# Designing an antibody Fv against PatD

The target is the cyanobacterial heterocyst frequency control protein PatD, possibly just one domain of it: MLPKSHFPLLSDWLNLLVEFQKIFTSNSDDIDQIFSQWRKIQNYLQTEIMTFEENNIDISAFPQWQSWQRETHRYWKLINTELLFWKSSVSPSTKQKRKESVLQHLQGMIQLTIKNQ

The starting antibody Fv has these two chains: VH: EVQLQESGPSLVKPSQTLSLTCSVTGDSVTSGYRSWIRKFPGNKLEYMGYISSGGPTTYHPSLKSRISITRDTSKNQYYLQLNSVTTEDTATYYCARGYGEYWGQGTSVTVSS VL: DIVLTQSPATLSVTPGDSVSLSCRASQSAKGGIHWYQQKSHESPRLLIKYADERVSGIPSRFSGSGSGTDFTLSINSVETEDFGMYFCQQLFKSPFTFGGGTKLEIK

A model of the two together, with the target as the first chain:
């Protein structure tokens, strides 16, 4: 569990992920909206999570923060790859399977965030 | 010593855009999060949103369609733009560091025809 | 949204009294509560971070406690300079809502 000073960052990150889940689940034909939200997630990860400075963290919690950063980034990479495969899929059955894989990994990243609140 | 100072109009007409400036001294505008908070008549406070040190913004969901927070690092300032205001936007507006660690003096804004 | 309910709305005391101000959350905010003081014609001042961490420069007569849904700001031996409004804010779940405030006034 990360320190209390991370509560606002984790809450904002979770909201970005849940909003993407909502969009992707209910409106999978709107490619522009889906990738617009995914770019917001990518930007937040790169600028706020992966570059979060040590002086904003209790030093005793820094290894836990780094572990969370790495695991979160790994999920992002997995989902990003699956999302691109989903986008390029032509067969309806393949596209649905890829959508389900994206949602599964997304749920994993959401739970990772909740677990660290 | 870090200081935050709001500036902008005290009166705005309904349907117009409210534009406020926060001037930061004693600290860089890119150091930490930079937020806007408002206090309505009746002592109700609302955290409007922020611009983070890296540049991403996060907004209160009820304002998301009409709020913009930006910054100018060369002037060491950041800004609130609130579109399509109504009388319900009448409030004292504060700029603040973080989620309320330091507050400006506040600027009273009335929305009235 | 997490709704914060502060009680009492007004607290009338004599300098030297010790008081407790309540902030109750509609769902767990864990330890993500800040406490602010706002005196007449002044900007809010942060007193307590994350339920129990007093900000540097805040007198030791101020303390915070609580976790989950029930949080308390305590003032030991109220001084005349302490009268004013007190607000809690939760920073656990966006949007980061405020309580309605408690007015601390002289009896």
């Amino acid at each position: 569990m990360l320190p209390k000073s991370h509560f606002p960052l984790l809450s904002d990150w979770l909201n970005l992920l849940v909003e993407f889940q909502k969009i992707f689940t209910s409106n999978s034909d709107d490619i522009d909206q889906i990738f617009s939200q995914w770019r917001k997630i990518q930007n937040y990860l790169q600028t706020e999570i992966m570059t979060f400075e040590e002086n904003n963290i209790d030093i005793s919690a820094f290894p836990q923060w780094q572990s969370w950063q790495r695991e979160t980034h790994r999920y992002w990479k997995l989902i990003n790859t699956e999302l691109l495969f989903w986008k390029s899929s032509v067969s309806p059955s393949t596209k649905q399977k890829r959508k389900e894989s994206v949602l599964q990994h997304l749920q994993g990243m959401i739970q990772l965030t909740i677990k660290n609140q | 010593e870090v200081q935050l100072q709001e500036s902008g109009p005290s009166l705005v007409k309904p349907s117009q855009t409210l534009s406020l400036t926060c001037s930061v001294t004693g600290d860089s505008v890119t150091s930490g999060y930079r937020s806007w908070i408002r206090k309505f008549p009746g002592n109700k406070l609302e955290y409007m949103g922020y611009i983070s040190s890296g540049g991403p913004t996060t907004y209160h969901p009820s304002l998301k369609s009409r709020i913009s927070i930006t910054r100018d690092t060369s002037k060491n300032q950041y800004y609130l733009q609130l579109n399509s205001v109504t009388t319900e936007d009448t409030a004292t507006y504060y700029c603040a560091r973080g989620y309320g660690e330091y507050w400006g003096q506040g600027t009273s804004v009335t929305v009235s025809s | 949204d997490i709704v914060l309910t502060q009680s009492p709305a007004t607290l009338s005391v004599t300098p030297g009294d010790s008081v407790s101000l309540s902030c109750r959350a509609s769902q767990s905010a864990k330890g993500g509560i800040h406490w602010y003081q706002q005196k007449s014609h002044e900007s809010p001042r942060l007193l307590i971070k994350y339920a129990d961490e007093r900000v540097s420069g805040i007198p030791s007569r101020f303390s915070g406690s609580g976790s989950g849904t029930d949080f308390t700001l305590s003032i030991n031996s109220v001084e005349t300079e302490d009268f004013g409004m007190y607000f809690c804010q939760q920073l656990f779940k966006s949007p980061f809502t405020f309580g309605g405030g408690t007015k601390l006034e002289i009896k």

The site includes a helical stretch with Lys4, Ser5, Phe7, Pro8, Ser11 and Asp12, another with Asn43, Tyr44, Thr47 and Glu48, and the terminal Gln117. Antibody residues are marked HC (heavy chain) or LC (light chain) and numbered sequentially along each chain; unmarked residues belong to PatD.

Every structure and binding outcome here is computed rather than measured. Each design is compared with its parent, the best design up to that point.

## The contacts around Phe7 and Pro8

LC Lys30 lies against Phe7 and Gln117 and hydrogen-bonds to the Gln117 backbone, while LC Leu91 rests on Pro8. Is the binder improved by LC Lys30→Ser + LC Leu91→Ser?

It appears not; predicted binding is far worse, and the parent stays. No reliable pose emerges. Serine is probably too short to replace one or both side chains.

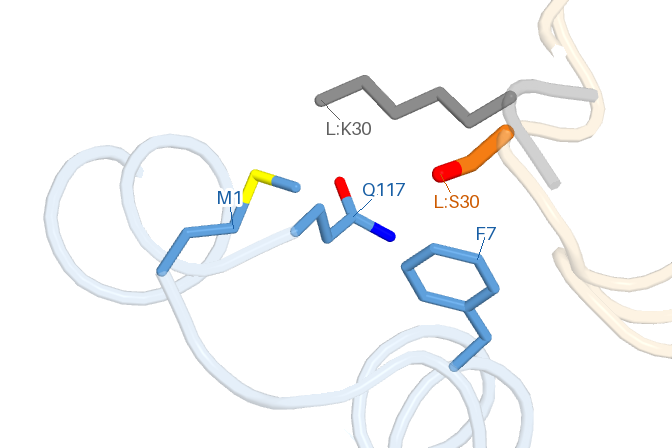
LC Lys30→Ser is overlaid on the parent's pose near Phe7 and Gln117, with the old side chain gray, the new one orange and target residues blue. Here and below, any dashes link polar atoms that lie close in one sampled model; the text goes by what most predictions agree on, which may be fewer bonds.

HC Ser53 only grazes Glu48, and LC Phe92 packs against Phe7 and Gln117. Is the HC Ser53→Lys + LC Phe92→Trp design worse at binding than the parent?

Yes, it is predicted to be worse, and its pose is uncertain. Tryptophan may be too bulky here, but the lysine could also be responsible.

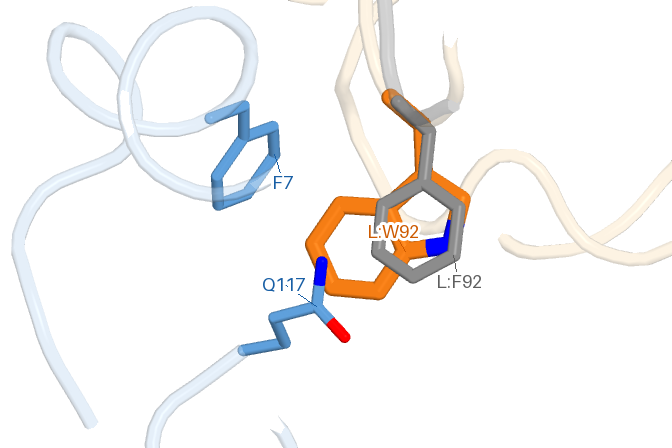
LC Phe92→Trp is shown with Phe7 and Gln117.

## CDR-H2 and the Tyr44 helix

HC Pro56 sits against Asn43, Tyr44 and Thr47. What would you expect from HC Pro56→His + LC Phe92→Tyr, which also alters the ring beside Phe7 and Gln117?

Expect roughly unchanged binding, so the parent stays. The histidine touches Leu16 and Tyr44, apparently an even trade. The tyrosine keeps phenylalanine's partners, suggesting that a similar ring is tolerated.

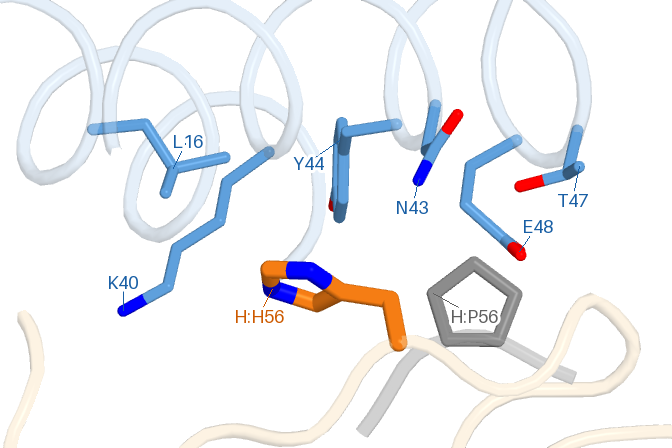
HC Pro56→His is shown with Leu16, Asn43, Tyr44 and Thr47.

HC Ser52 touches Glu48 and hydrogen-bonds to it. Would HC Ser52→His hurt binding?

No, it likely has no real effect, and it is not kept. Histidine spans Asp12, Tyr44 and Glu48, but the hydrogen bond disappears and LC Phe96 loses contact with Asp12. The gains and losses may cancel.

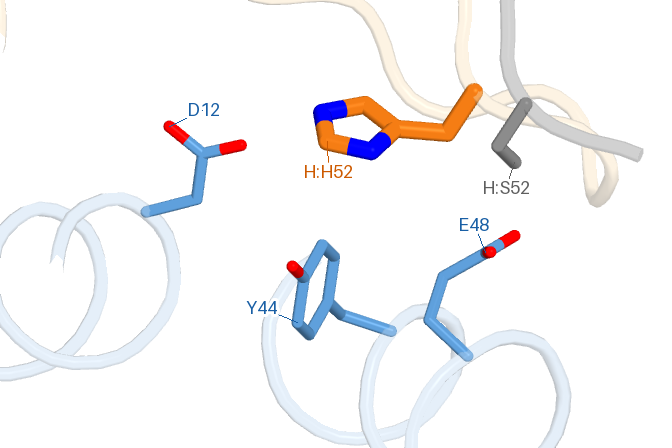
HC Ser52→His is shown with Asp12, Tyr44 and Glu48.

Does HC Pro56→Thr, replacing the ring that meets Asn43, Tyr44 and Thr47, improve the binder?

It appears so; predicted binding improves, making this the new parent. Threonine stays against Tyr44 and hydrogen-bonds to Asn43, as does the HC Gly54 backbone. HC Tyr33 now bonds to Tyr44 and touches Glu48. A small hydroxyl-bearing residue probably suits this polar surface and lets the loop settle.

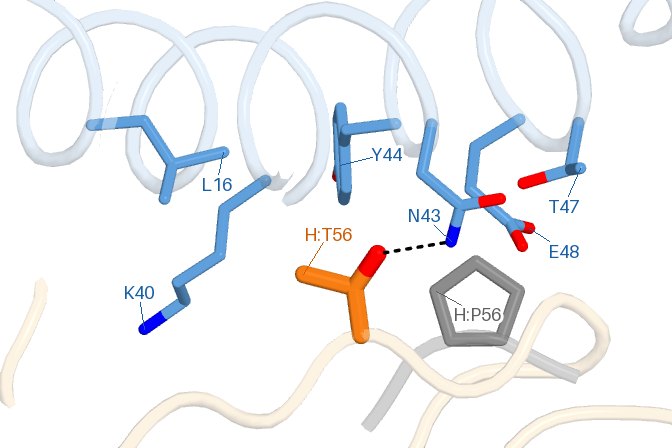
HC Pro56→Thr is shown with Asn43, Tyr44 and Thr47.

## CDR-L3 and CDR-H2

LC Ser94 hydrogen-bonds to Ser11 through its backbone. Does LC Ser94→Asp bind worse than the parent?

Yes, far worse in the prediction, with no dependable pose. Although the original bond uses the backbone, the side chain seems to matter: a carboxylate here may be repelled by nearby Asp12.

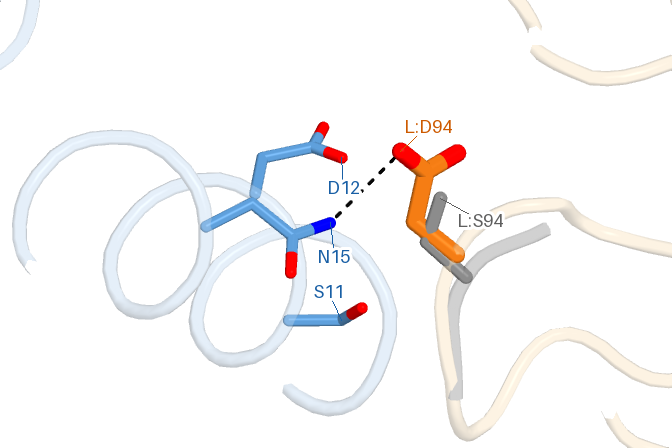
LC Ser94→Asp is shown with Ser11, Asp12 and Asn15.

LC Phe92 still covers Phe7 and Gln117. What would you expect from LC Phe92→Thr?

Expect much weaker binding. The complex cannot be modelled with confidence, and the mutation is dropped. Threonine presumably cannot supply the broad, flat surface that a ring offers Phe7.

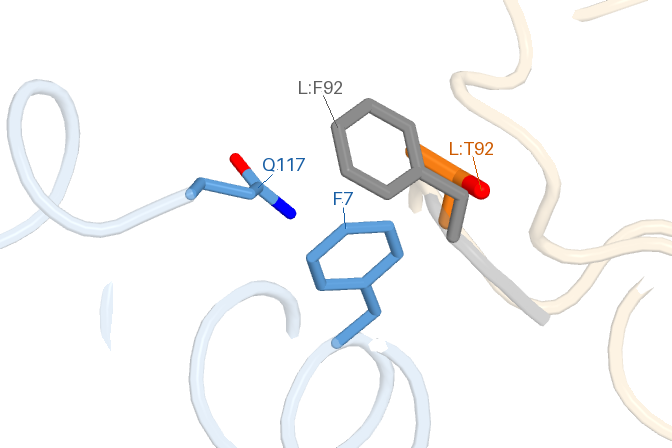
LC Phe92→Thr is shown with Phe7 and Gln117.

The HC Ser53 backbone now bonds to Glu48, and the HC Gly54 backbone to Asn43 and Glu48. Would HC Ser53→Thr + HC Gly54→Ile + LC Phe92→Gly, which also removes the ring from Phe7 and Gln117, hurt binding?

Yes, it is predicted to hurt badly, leaving no trustworthy pose. Losing the ring could be enough, though branched side chains may also distort the heavy-chain turn.

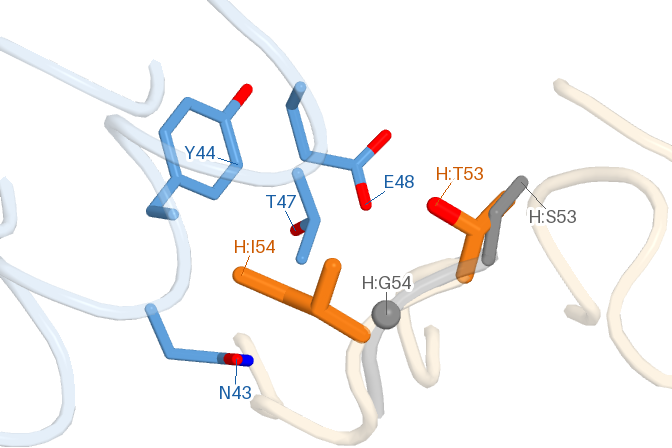
HC Gly54→Ile + HC Ser53→Thr is overlaid on the parent's pose beside Asn43, Tyr44, Thr47 and Glu48.

HC Thr57 brushes Lys40, while backbone bonds link HC Gly54 to Asn43 and Glu48, and LC Ser94 to Ser11. Is the binder improved by HC Gly54→Asn + HC Thr57→Trp + LC Ser94→Thr?

It appears not; modelled binding worsens greatly, and the parent stays. With no credible pose, the cause is unclear. Each mutation adds bulk, and any could disturb a close approach.

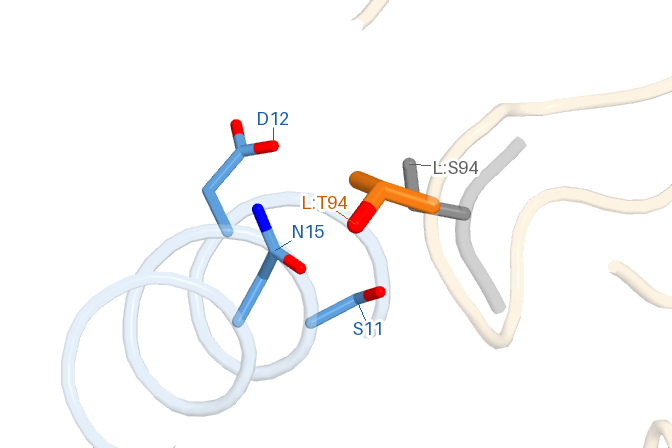
LC Ser94→Thr is shown with Ser11, Asp12 and Asn15.

## The surfaces around Pro8, Asp12 and Glu48

HC Ser53 bonds to Glu48 through its backbone. LC Tyr50 does likewise with Lys4 and lies against Lys4 and Ser5. Is HC Ser53→Arg + LC Tyr50→Trp worse at binding than the parent?

No, it is predicted to be better and becomes the parent. Arginine keeps the backbone bond, forms a salt bridge with Glu48, and hydrogen-bonds to Thr51 and the Thr47 backbone. Tryptophan retains tyrosine's contacts and extends to Pro8. Both the branched polar tip and the wider ring plausibly help, but neither is tested alone.

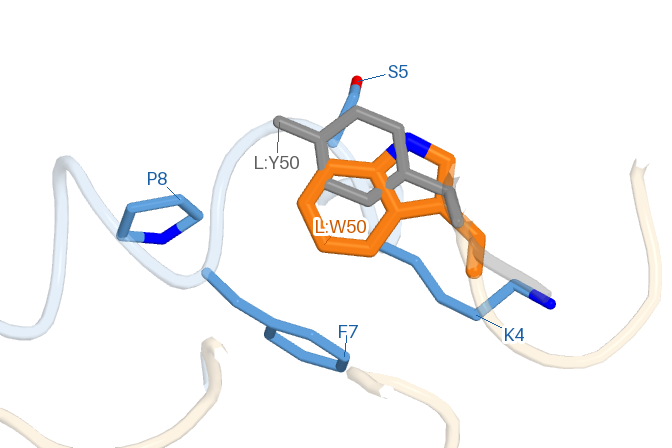
LC Tyr50→Trp is shown with Lys4, Ser5, Phe7 and Pro8.

HC Thr58 has only a glancing contact with Asp12, whereas LC Phe96 covers Pro8, Ser11 and Asp12. What would you expect from HC Thr58→Ser + LC Phe96→Ser?

Expect weaker binding, so the parent stays. HC Ser58 still grazes Asp12, but LC Ser96 makes no lasting contact. New hydrogen bonds from LC Ser94 to Ser11 and Asp12 apparently fail to make up for the missing ring.

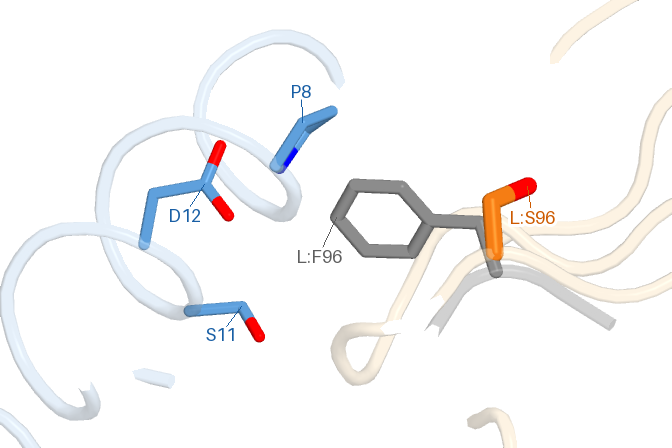
LC Phe96→Ser is shown with Pro8, Ser11 and Asp12.

HC Tyr33 bonds to Tyr44 and touches Glu48. HC Tyr50 touches and bonds to Asp12, as HC Ser52 does with Glu48. Would HC Tyr33→Ser + HC Tyr50→His + HC Ser52→His hurt binding?

No, it should help, and all three carry forward. HC Ser33 loses steady contact, but both histidines and HC Thr58 hydrogen-bond to Asp12. HC His52 also packs against Asp12, Tyr44 and Glu48, and LC Trp50 reaches Phe7. Since HC His52 alone made no difference in an earlier parent, shrinking the tyrosines may let these polar groups gather around Asp12.

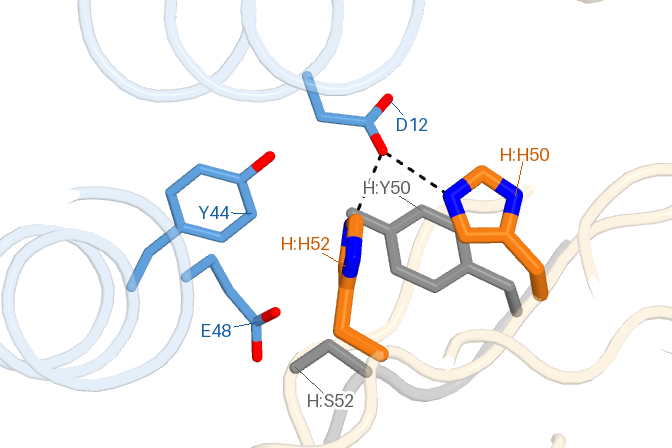
HC Ser52→His + HC Tyr50→His is shown with Asp12, Tyr44 and Glu48.

HC His52 now bonds to Asp12 and lies against it, Tyr44 and Glu48. Is the binder improved by HC His52→Arg?

It appears so; predicted binding strengthens, and this becomes the parent. Arginine keeps the packing and forms a salt bridge with Asp12, probably because its positive charge complements this acidic patch. HC Arg53 trades its Thr47 backbone bond for one to the Glu48 backbone and reaches Phe52. The HC Gly55 backbone bonds to Glu48, while HC Thr56 loses its bond to Asn43.

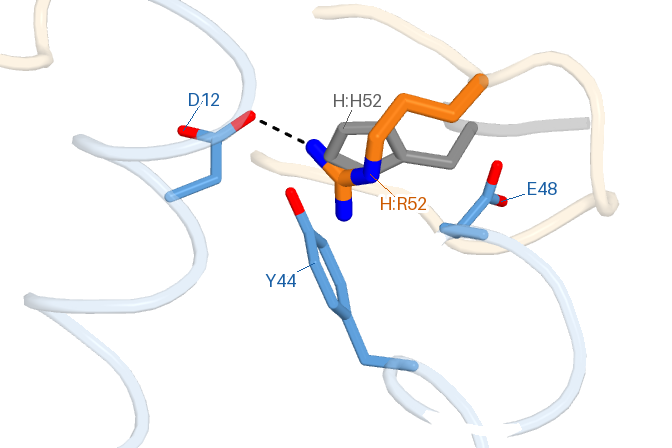
HC His52→Arg is shown with Asp12, Tyr44 and Glu48.

LC Phe92 remains against Phe7 and Gln117. Does LC Phe92→Arg bind worse than the parent?

Yes, it is modelled as worse and is dropped. Arginine reaches the same residues, but LC Trp50 loses Phe7. A flexible, charged chain probably supports this aromatic cluster less well than a ring.

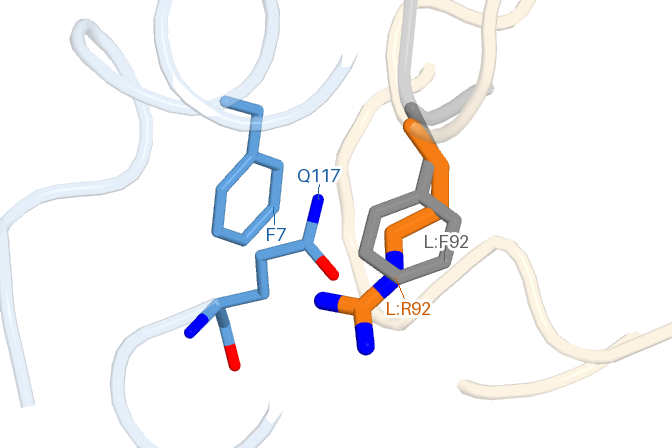
LC Phe92→Arg is shown with Phe7 and Gln117.

HC Gly54 bonds to Glu48 through its backbone. What would you expect from HC Gly54→Met?

Expect much weaker binding, leaving the parent in place. Methionine keeps that bond and touches Thr47 and Glu48, and LC Trp50 regains a backbone bond to Lys4. However, HC Arg53 loses Phe52 and its bond to the Glu48 backbone, and HC Gly55 lets go of Glu48. The turn probably needs glycine's small size or flexibility, consistent with the designs carrying isoleucine or asparagine here.

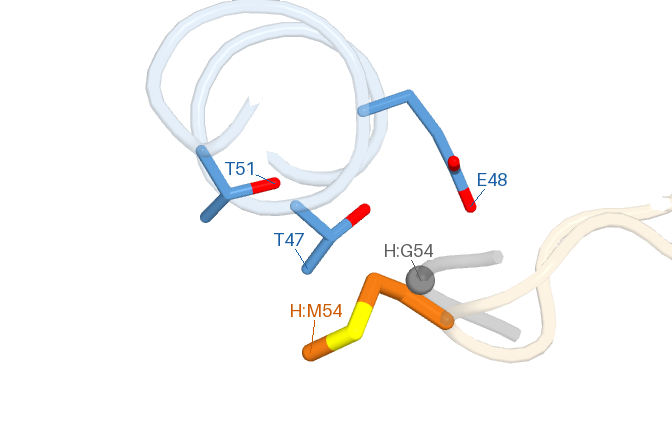
HC Gly54→Met is shown with Thr47, Glu48 and Thr51.

## What PatD wants from a binder

The best design carries HC Tyr33→Ser + HC Tyr50→His + HC Ser52→Arg + HC Ser53→Arg + HC Pro56→Thr + LC Tyr50→Trp. It has a confidently modelled interface and is predicted to bind far better than the start.

Its sequences are: VH: EVQLQESGPSLVKPSQTLSLTCSVTGDSVTSGSRSWIRKFPGNKLEYMGHIRRGGTTTYHPSLKSRISITRDTSKNQYYLQLNSVTTEDTATYYCARGYGEYWGQGTSVTVSS VL: DIVLTQSPATLSVTPGDSVSLSCRASQSAKGGIHWYQQKSHESPRLLIKWADERVSGIPSRFSGSGSGTDFTLSINSVETEDFGMYFCQQLFKSPFTFGGGTKLEIK

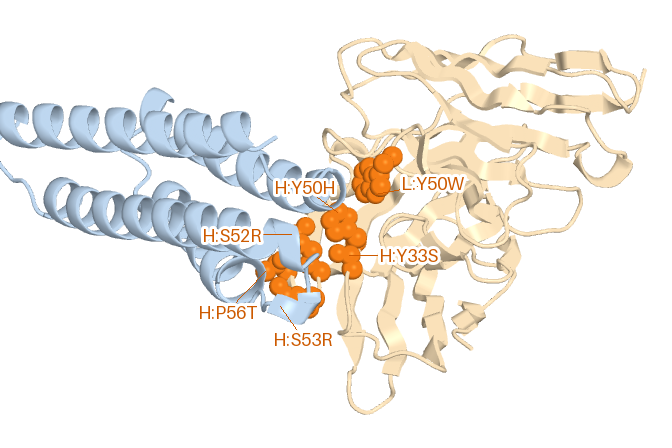
The final complex shows PatD in pale blue and the Fv in pale orange, with side chains that differ from the start as orange spheres.

Around Asp12 and Glu48, the predictions favor positive charge and hydrogen bonding. HC His50, HC Arg52 and HC Thr58 converge on Asp12, while HC Arg53 reaches Thr51, Phe52 and the Glu48 backbone. HC Gly54, HC Gly55 and the small, polar HC Thr56 hold the loop against Glu48.

Around Phe7 and Pro8, they favor rings and nonpolar surface: LC Trp50, phenylalanine or tyrosine at LC 92, and LC Phe96, supported by LC Lys30, LC Leu91 and HC Tyr99. Several of these preferences rest on combined mutations and are therefore less certain.

The predictions argue against adding a side chain at HC 54, placing an acid at LC 94 near Asp12, or exchanging the light chain's packing residues for small or charged ones.